Side-chain swaps in a nanobody against a DUF4242 domain-containing protein

A loop proline, ringed by side chains of the starting nanobody, is the landmark of this site on the target, a DUF4242 domain-containing protein. Nearby lie a helix and a glycine-phenylalanine-proline loop.

Target sequence: MGRYVIERELPGAGELDEQQLHDISARSNEVLAGMSHIEWVQSWVTDDKLYCVYDAANPEDIAEHARQGGFPCDRVSPVTGTISPETGR

Starting binder: DVQLVESGGGLVQPGGSLRLSCAASGFISLFAAEGWFRQAPGKEREFIGAILEITKVLYYADSEQGRFTISRDNSKNTLYLQMNSLRPEDTAVYYCAKQFAYSSRYYNPSYYDYWGQGTLVTVSS

All structures and outcomes here are computed predictions, not laboratory measurements. Numbering is sequential along each chain, not by an antibody scheme, and residues are the binder's unless marked as the target's.

At the start, CDR1 meets target Asp23 and Ile24 through Leu30, and target Leu10, Ile24, Phe71 and Pro72 through Phe31. CDR2 gathers around target Pro11, while CDR3 reaches target Glu9, Pro11 and Gly70. Each candidate is compared with the baseline, the best design so far.

1. How would Ala33→Val, at a CDR1 position with no lasting target contact, change the binder's engagement? It is predicted to weaken engagement. Valine makes no contact either. Phe27 gains target Arg27, but Ile54 loses target Leu16 and Ile24, so the extra bulk may shift neighbouring loops.

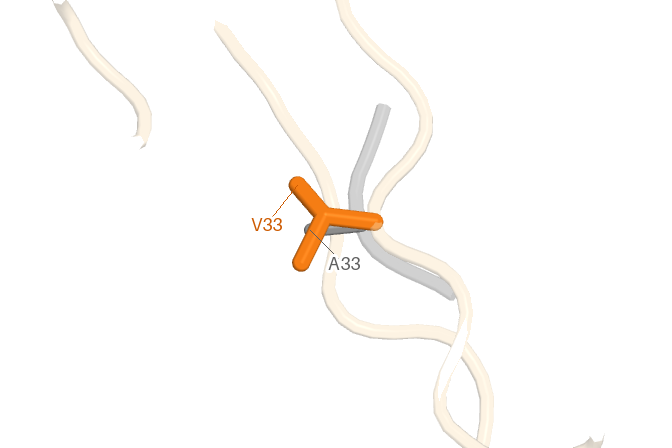
Ala33→Val, with the old side chain gray and the new one orange; target residues, blue in close-ups, are too distant to appear here. Throughout, dashed lines are the polar contacts of just the one model drawn; some don't hold up in repeat predictions, and the text doesn't count them.

2. Ala101 in CDR3 rests on target Gly70. How would you characterise the impact of Ala101→Thr on the bound state? The modelled bound state is stabilised, and this becomes the baseline. Threonine hydrogen-bonds to the backbone of target Gly70 and lies against target Gly70, Phe71 and Pro72. A small side chain with a hydroxyl probably suits this loop's accessible backbone.

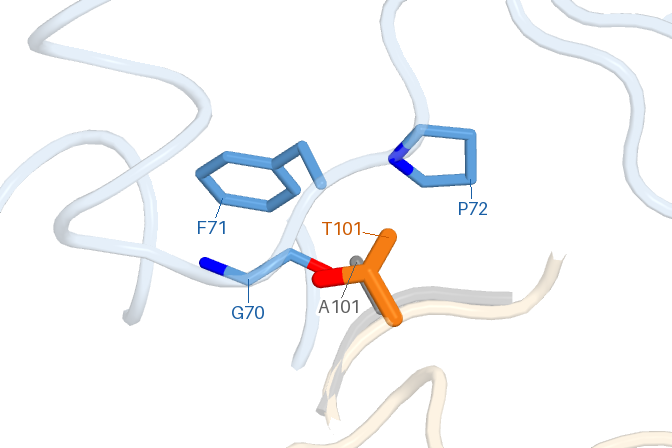
Ala101→Thr beside target Gly70, Phe71 and Pro72.

3. Thr101 holds the target's Gly70 loop, Ser104 grazes target Glu9, and Ala32 and Ala33 have no regular partner. Would Ala32→Ser, Ala33→Ile, Thr101→Tyr and Ser104→Pro make the binder better? Probably not; it looks far worse in the prediction. No reliable binding arrangement emerges. Crowding at 33 or 101 is plausible, as is proline distorting CDR3.

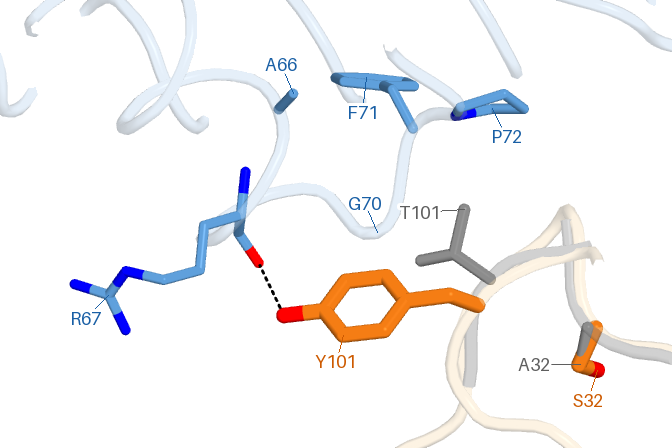
Thr101→Tyr and Ala32→Ser, with target Arg67, Gly70, Phe71 and Pro72.

4. In CDR2, Leu52 touches target Leu10 and Pro11, Ile54 touches target Leu16, Gln20 and Ile24, Thr55 bonds to target Pro11, and Tyr59 skims that proline. Would Leu52→Met, Ile54→Phe, Thr55→Asn and Tyr59→Trp improve on the baseline? No, a large setback is predicted. Phe54 trades target Ile24 for Leu10, Asn55 keeps the hydrogen bond without threonine's packing, and Leu30 loses target Ile24 and Arg27. Although Trp59 reaches target Pro11, the bulkier loop may unseat CDR1.

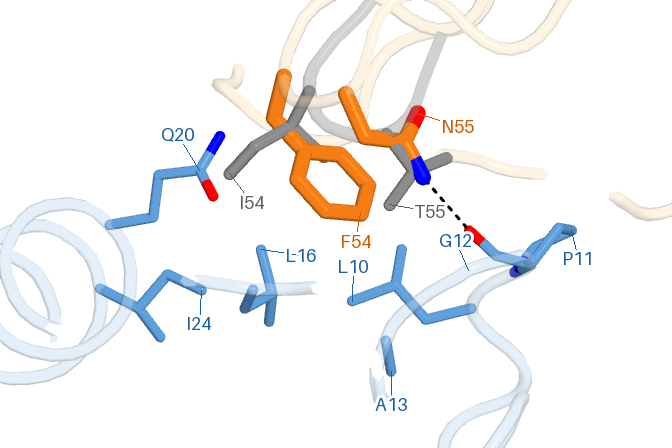
Ile54→Phe and Thr55→Asn among target Leu10, Pro11, Leu16, Gln20 and Ile24.

5. Val57 sits on target Pro11 and Thr101 on the target's Gly70 loop; Ser104 brushes target Glu9, and Tyr112 stands clear. How would Val57→Lys, Thr101→Tyr, Ser104→Pro and Tyr112→Met change engagement? They greatly weaken predicted engagement. Tyr101 meets target Arg67 and Gly70 but gives up the hydrogen bond and target Phe71 and Pro72, while Leu30 and Ile54 also lose contacts. Tyrosine may be too large, though its effect is not separated from that of Pro104.

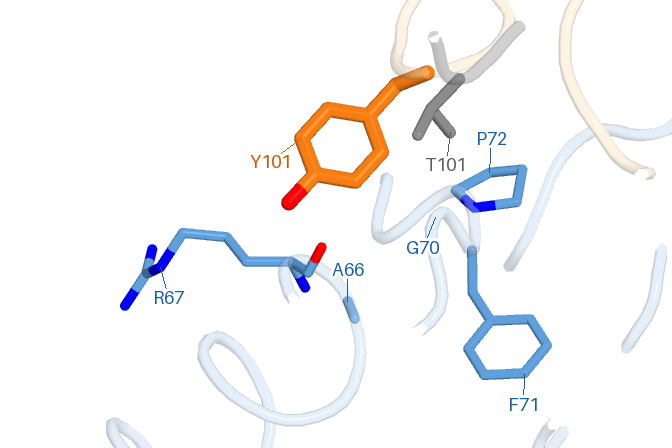
Thr101→Tyr near target Ala66, Arg67 and Gly70.

6. Leu30 lies along the target helix at Asp23, Ile24 and Arg27. What does Leu30→Asn do to the bound state? The computed bound state is severely destabilised, and the binder cannot be placed with confidence. Asparagine is similar in size but polar, which suggests that this helix face needs a hydrophobic partner.

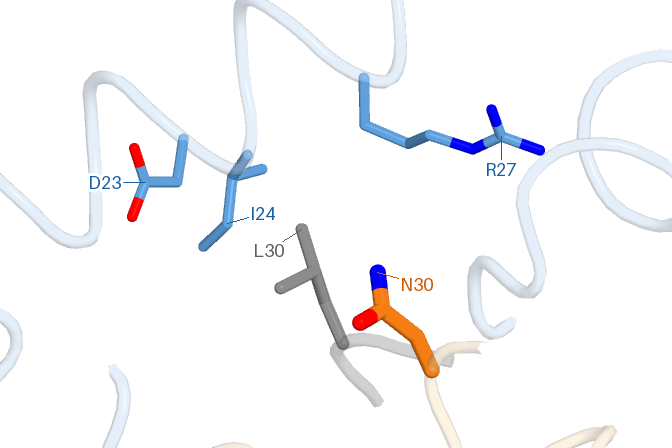
Leu30→Asn, laid onto the earlier design's pose, with target Asp23, Ile24 and Arg27.

7. Phe100 and Thr101 both contact target Gly70, whereas Ile28 and Glu53 have no steady partner. Would Ile28→Glu, Glu53→Val, Phe100→Val and Thr101→Ala make the binder better? Probably, yes: the prediction improves, and all four enter the baseline. Ala101 lacks the hydrogen bond but still covers target Gly70, Phe71 and Pro72. Val100 only grazes target Gly70, and Glu28 and Val53 stay off the target, so the contacts do not explain the gain.

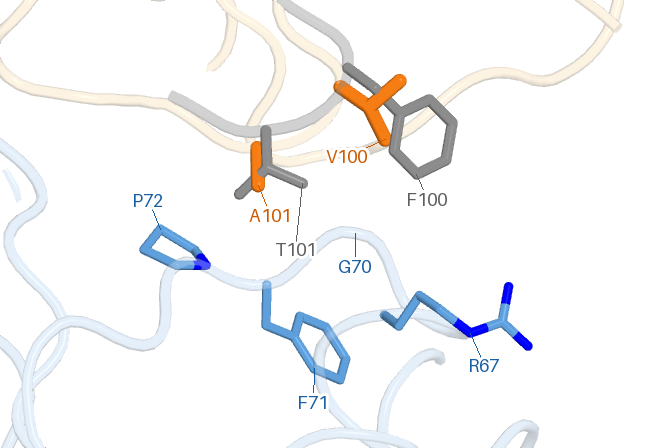
Thr101→Ala and Phe100→Val beside target Arg67, Gly70, Phe71 and Pro72.

8. Thr55 bonds to the backbone of target Pro11 and touches target Gly12 and Leu16, while Val100 skims target Gly70. Would adopting Thr55→Leu and Val100→Tyr improve our hit? No, it is a predicted setback. Tyr100 gains a hydrogen bond to the backbone of target Gln68. Leu55 meets target Leu10, Gly12 and Leu16 but has no hydroxyl to offer, and Leu52 and Val57 leave target Pro11. A looser hold on the proline may outweigh the new bond.

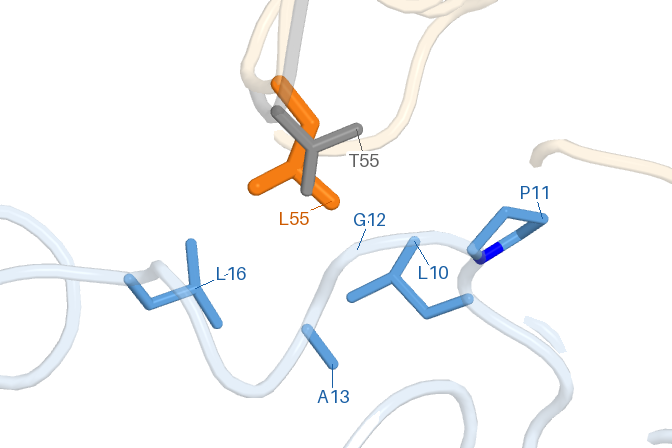
Thr55→Leu with target Leu10, Pro11, Gly12 and Leu16.

9. Phe31 nestles among target Leu10, Ile24, Phe71 and Pro72. Leu52 covers target Leu10 and Pro11, Ala101 meets the target's Gly70 loop, and Ser104 just reaches target Glu9. How would Phe31→Tyr, Leu52→Phe, Ala101→Leu and Ser104→Gly change engagement? Modelled engagement weakens sharply, leaving no trustworthy pose. Enlarging several closely fitted side chains may overfill the interface, though none can be singled out.

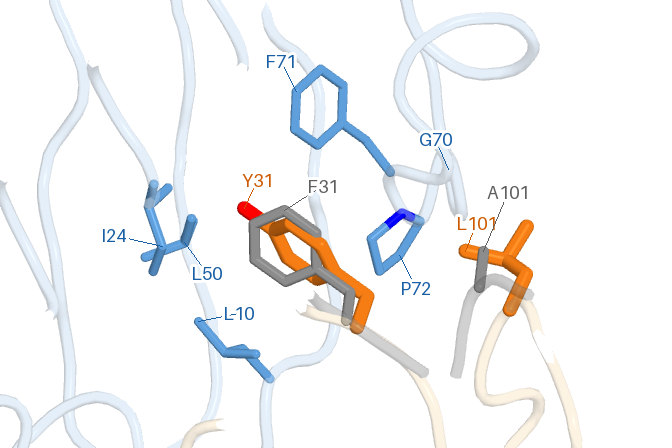
Phe31→Tyr and Ala101→Leu among target Leu10, Ile24, Phe71 and Pro72.

10. Ser29 now bonds to the backbone of target Gly70, and Val57 touches target Pro11. How would Ser29→Tyr and Val57→Ile affect the bound state? It is predicted to be stabilised, and both swaps join the baseline. Tyr29 lies on target Gly69 and Gly70, and Ile57 keeps target Pro11. The Glu28 backbone bonds to target Arg27 and Tyr102 gains target Leu10, although Thr55 loses its packing on the proline. Glycines leave a flat surface that may suit a ring, but either swap could contribute.

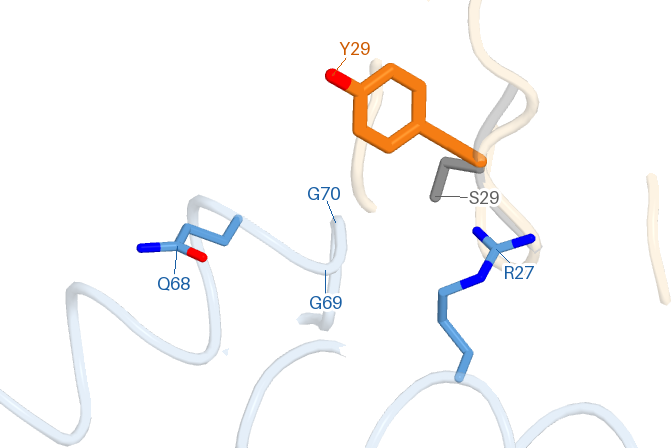
Ser29→Tyr with target Arg27, Gln68, Gly69 and Gly70.

11. Glu28 bonds to target Arg27, Tyr29 covers target Gly69 and Gly70, Ile57 meets target Pro11, and Val100 brushes target Gly70. Would Glu28→Gln, Tyr29→Ser, Ile57→Val and Val100→Met make the binder better? Probably not; the prediction looks worse. Ser29 recovers its bond to target Gly70, but the ring packing and the bond to target Arg27 disappear. Undoing the previous swaps is a likely cause.

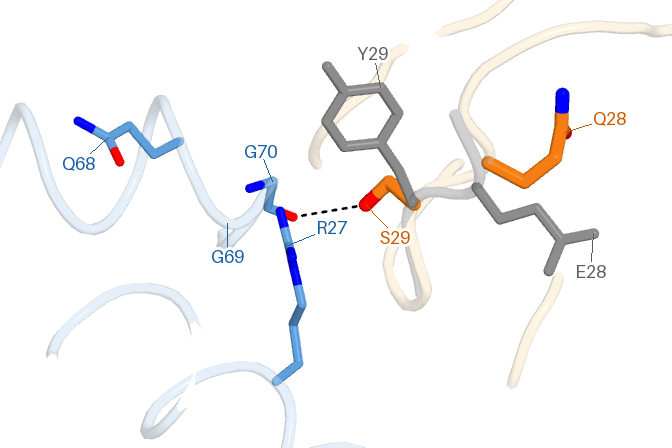
Tyr29→Ser and Glu28→Gln near target Arg27, Gly69 and Gly70.

12. Phe31 fills the target's hydrophobic patch, Thr55 bonds to target Pro11, Tyr102 spans target Glu9 to Pro11, and Ser104 skims target Glu9. Would Phe31→Val, Thr55→Val, Tyr102→Leu and Ser104→Asp improve on the baseline? No, the computed result is a major setback, with no dependable placement. Losing aromatic surface and a hydroxyl could be responsible, as could putting an acid beside target Glu9.

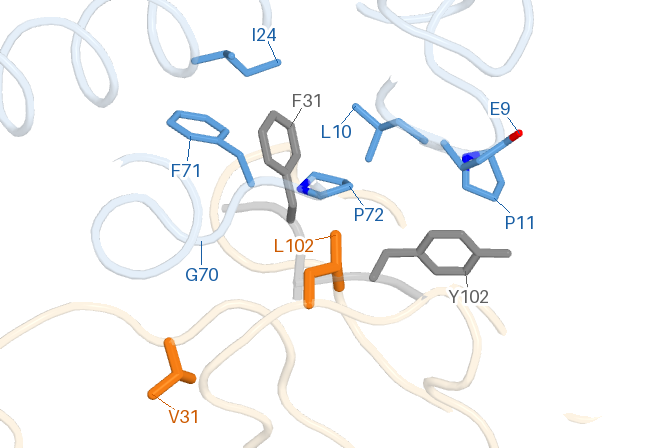
Tyr102→Leu and Phe31→Val with target Glu9, Leu10, Pro11, Ile24 and Phe71.

13. Ser110 in CDR3 has no sustained target contact. How would Ser110→Glu change engagement? It leaves predicted engagement about unchanged, and the baseline stays. Glutamate also remains clear of the target, presumably leaving its charge little to act on.

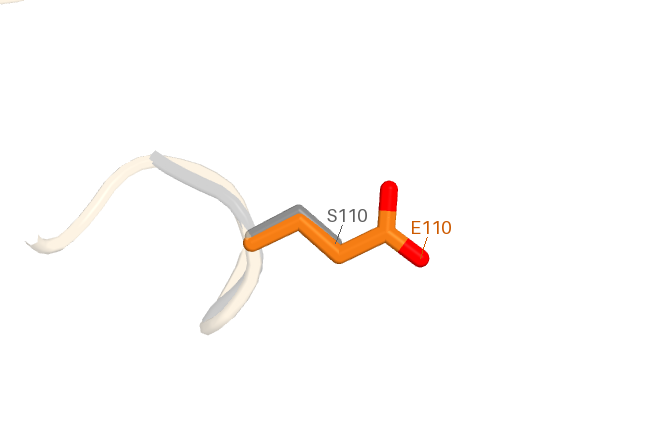
Ser110→Glu, with no target residue near enough to draw.

14. Phe31 contacts target Leu10, Ile24, Phe71 and Pro72, Ile57 touches target Pro11, and Gln99 and Ser110 lie off the interface. What is the impact of Phe31→Asn, Ile57→Val, Gln99→Leu and Ser110→Glu on the bound state? It is strongly destabilised in the model. Asn31 retains only target Pro72, Leu52 and Tyr102 lose target Leu10, and Leu30 loses target Arg27, though Thr55 gains packing. The missing ring is the likeliest cause, but it is not isolated.

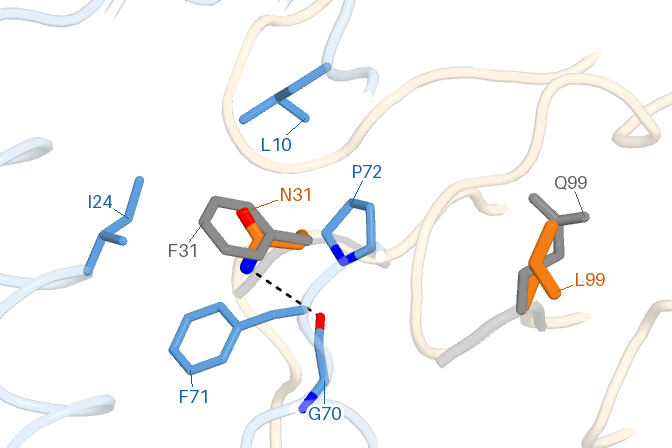
Phe31→Asn and Gln99→Leu with target Leu10, Ile24, Phe71 and Pro72.

15. Tyr29 covers target Gly69 and Gly70, Phe31 occupies the hydrophobic patch, Thr55 bonds to target Pro11, and Val100 grazes target Gly70. Would Tyr29→Ser, Phe31→Val, Thr55→Phe and Val100→Glu make the binder better? Probably not; it is predicted to be much worse. Its position is too uncertain to read contacts, but removing both CDR1 rings and the Thr55 hydroxyl plausibly takes away several supports at once.

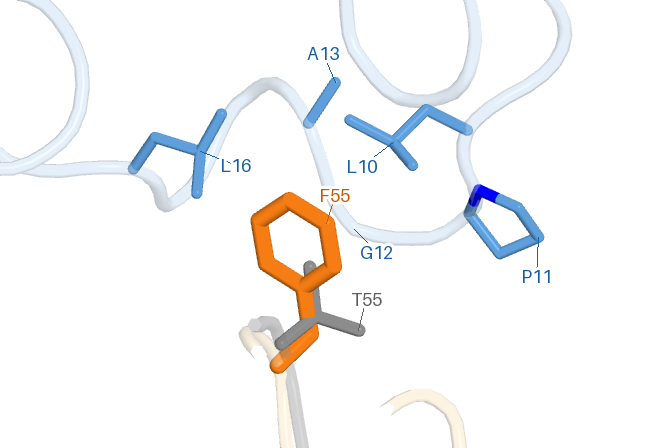
Thr55→Phe, superimposed on the earlier design's pose, with target Leu10, Pro11, Gly12 and Leu16.

16. Ile54 fits against target Leu16 and Ile24, its backbone bonded to target Gln20, while Tyr59 brushes target Pro11. Would taking Ile54→Phe and Tyr59→Val improve our hit? No, a large setback is expected. Phe54 keeps those contacts and Val59 has none, but Glu28 and Leu30 lose target Arg27, and Ala101 loses target Pro72. As in candidate 4, the larger ring may lever CDR1 off the helix, though the swap at 59 could also matter.

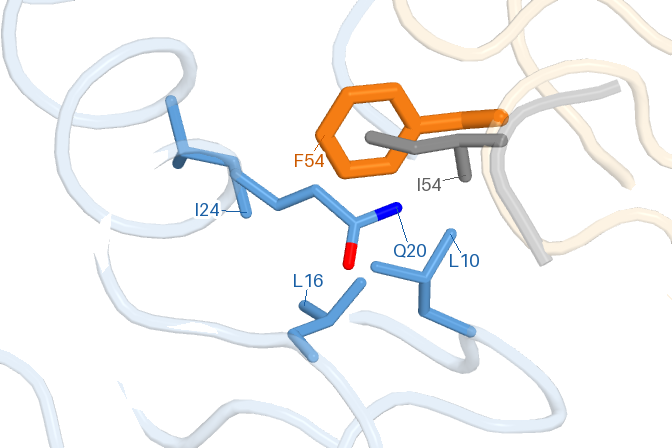
Ile54→Phe among target Leu10, Leu16, Gln20 and Ile24.

17. Asn108 in CDR3 has no consistent target partner. How would Asn108→Arg change engagement? Computed engagement is essentially unchanged, so the swap is not kept. Arginine finds no partner either, probably because this position lies outside the interface.

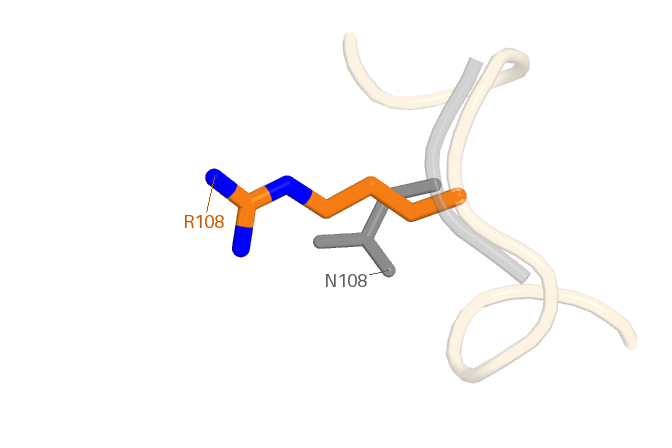
Asn108→Arg, with no target residue close enough to show.

The best design is candidate 10, predicted to be far better than the start. It carries Ile28→Glu, Ser29→Tyr, Glu53→Val, Val57→Ile and Phe100→Val.

Final binder: DVQLVESGGGLVQPGGSLRLSCAASGFEYLFAAEGWFRQAPGKEREFIGAILVITKILYYADSEQGRFTISRDNSKNTLYLQMNSLRPEDTAVYYCAKQVAYSSRYYNPSYYDYWGQGTLVTVSS

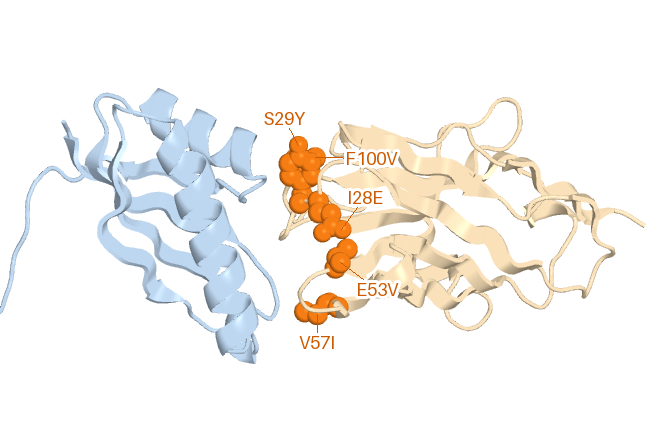
The final complex, with the target pale blue, the binder pale orange and side chains that differ from the start as orange spheres.

The predictions favor a hydrophobic centre: Leu30 on the target helix, Phe31 among target Leu10, Ile24, Phe71 and Pro72, and a compact Ile54 against target Leu16 and Ile24. Around target Pro11, they favor aliphatic Leu52 and Ile57, aromatic Tyr102 and a small hydrogen-bond donor such as Thr55. The target's Gly70 loop appears to suit tyrosine at 29 and a small residue, alanine or threonine, at 101.

Single swaps argue against polar asparagine at 30 and bulkier valine at 33, while the charges tried at 108 and 110 make little predicted difference. Combined swaps suggest, less certainly, avoiding any replacement of Phe31, a ring at 54, loss of the hydrogen bond at 55 and large side chains at 101.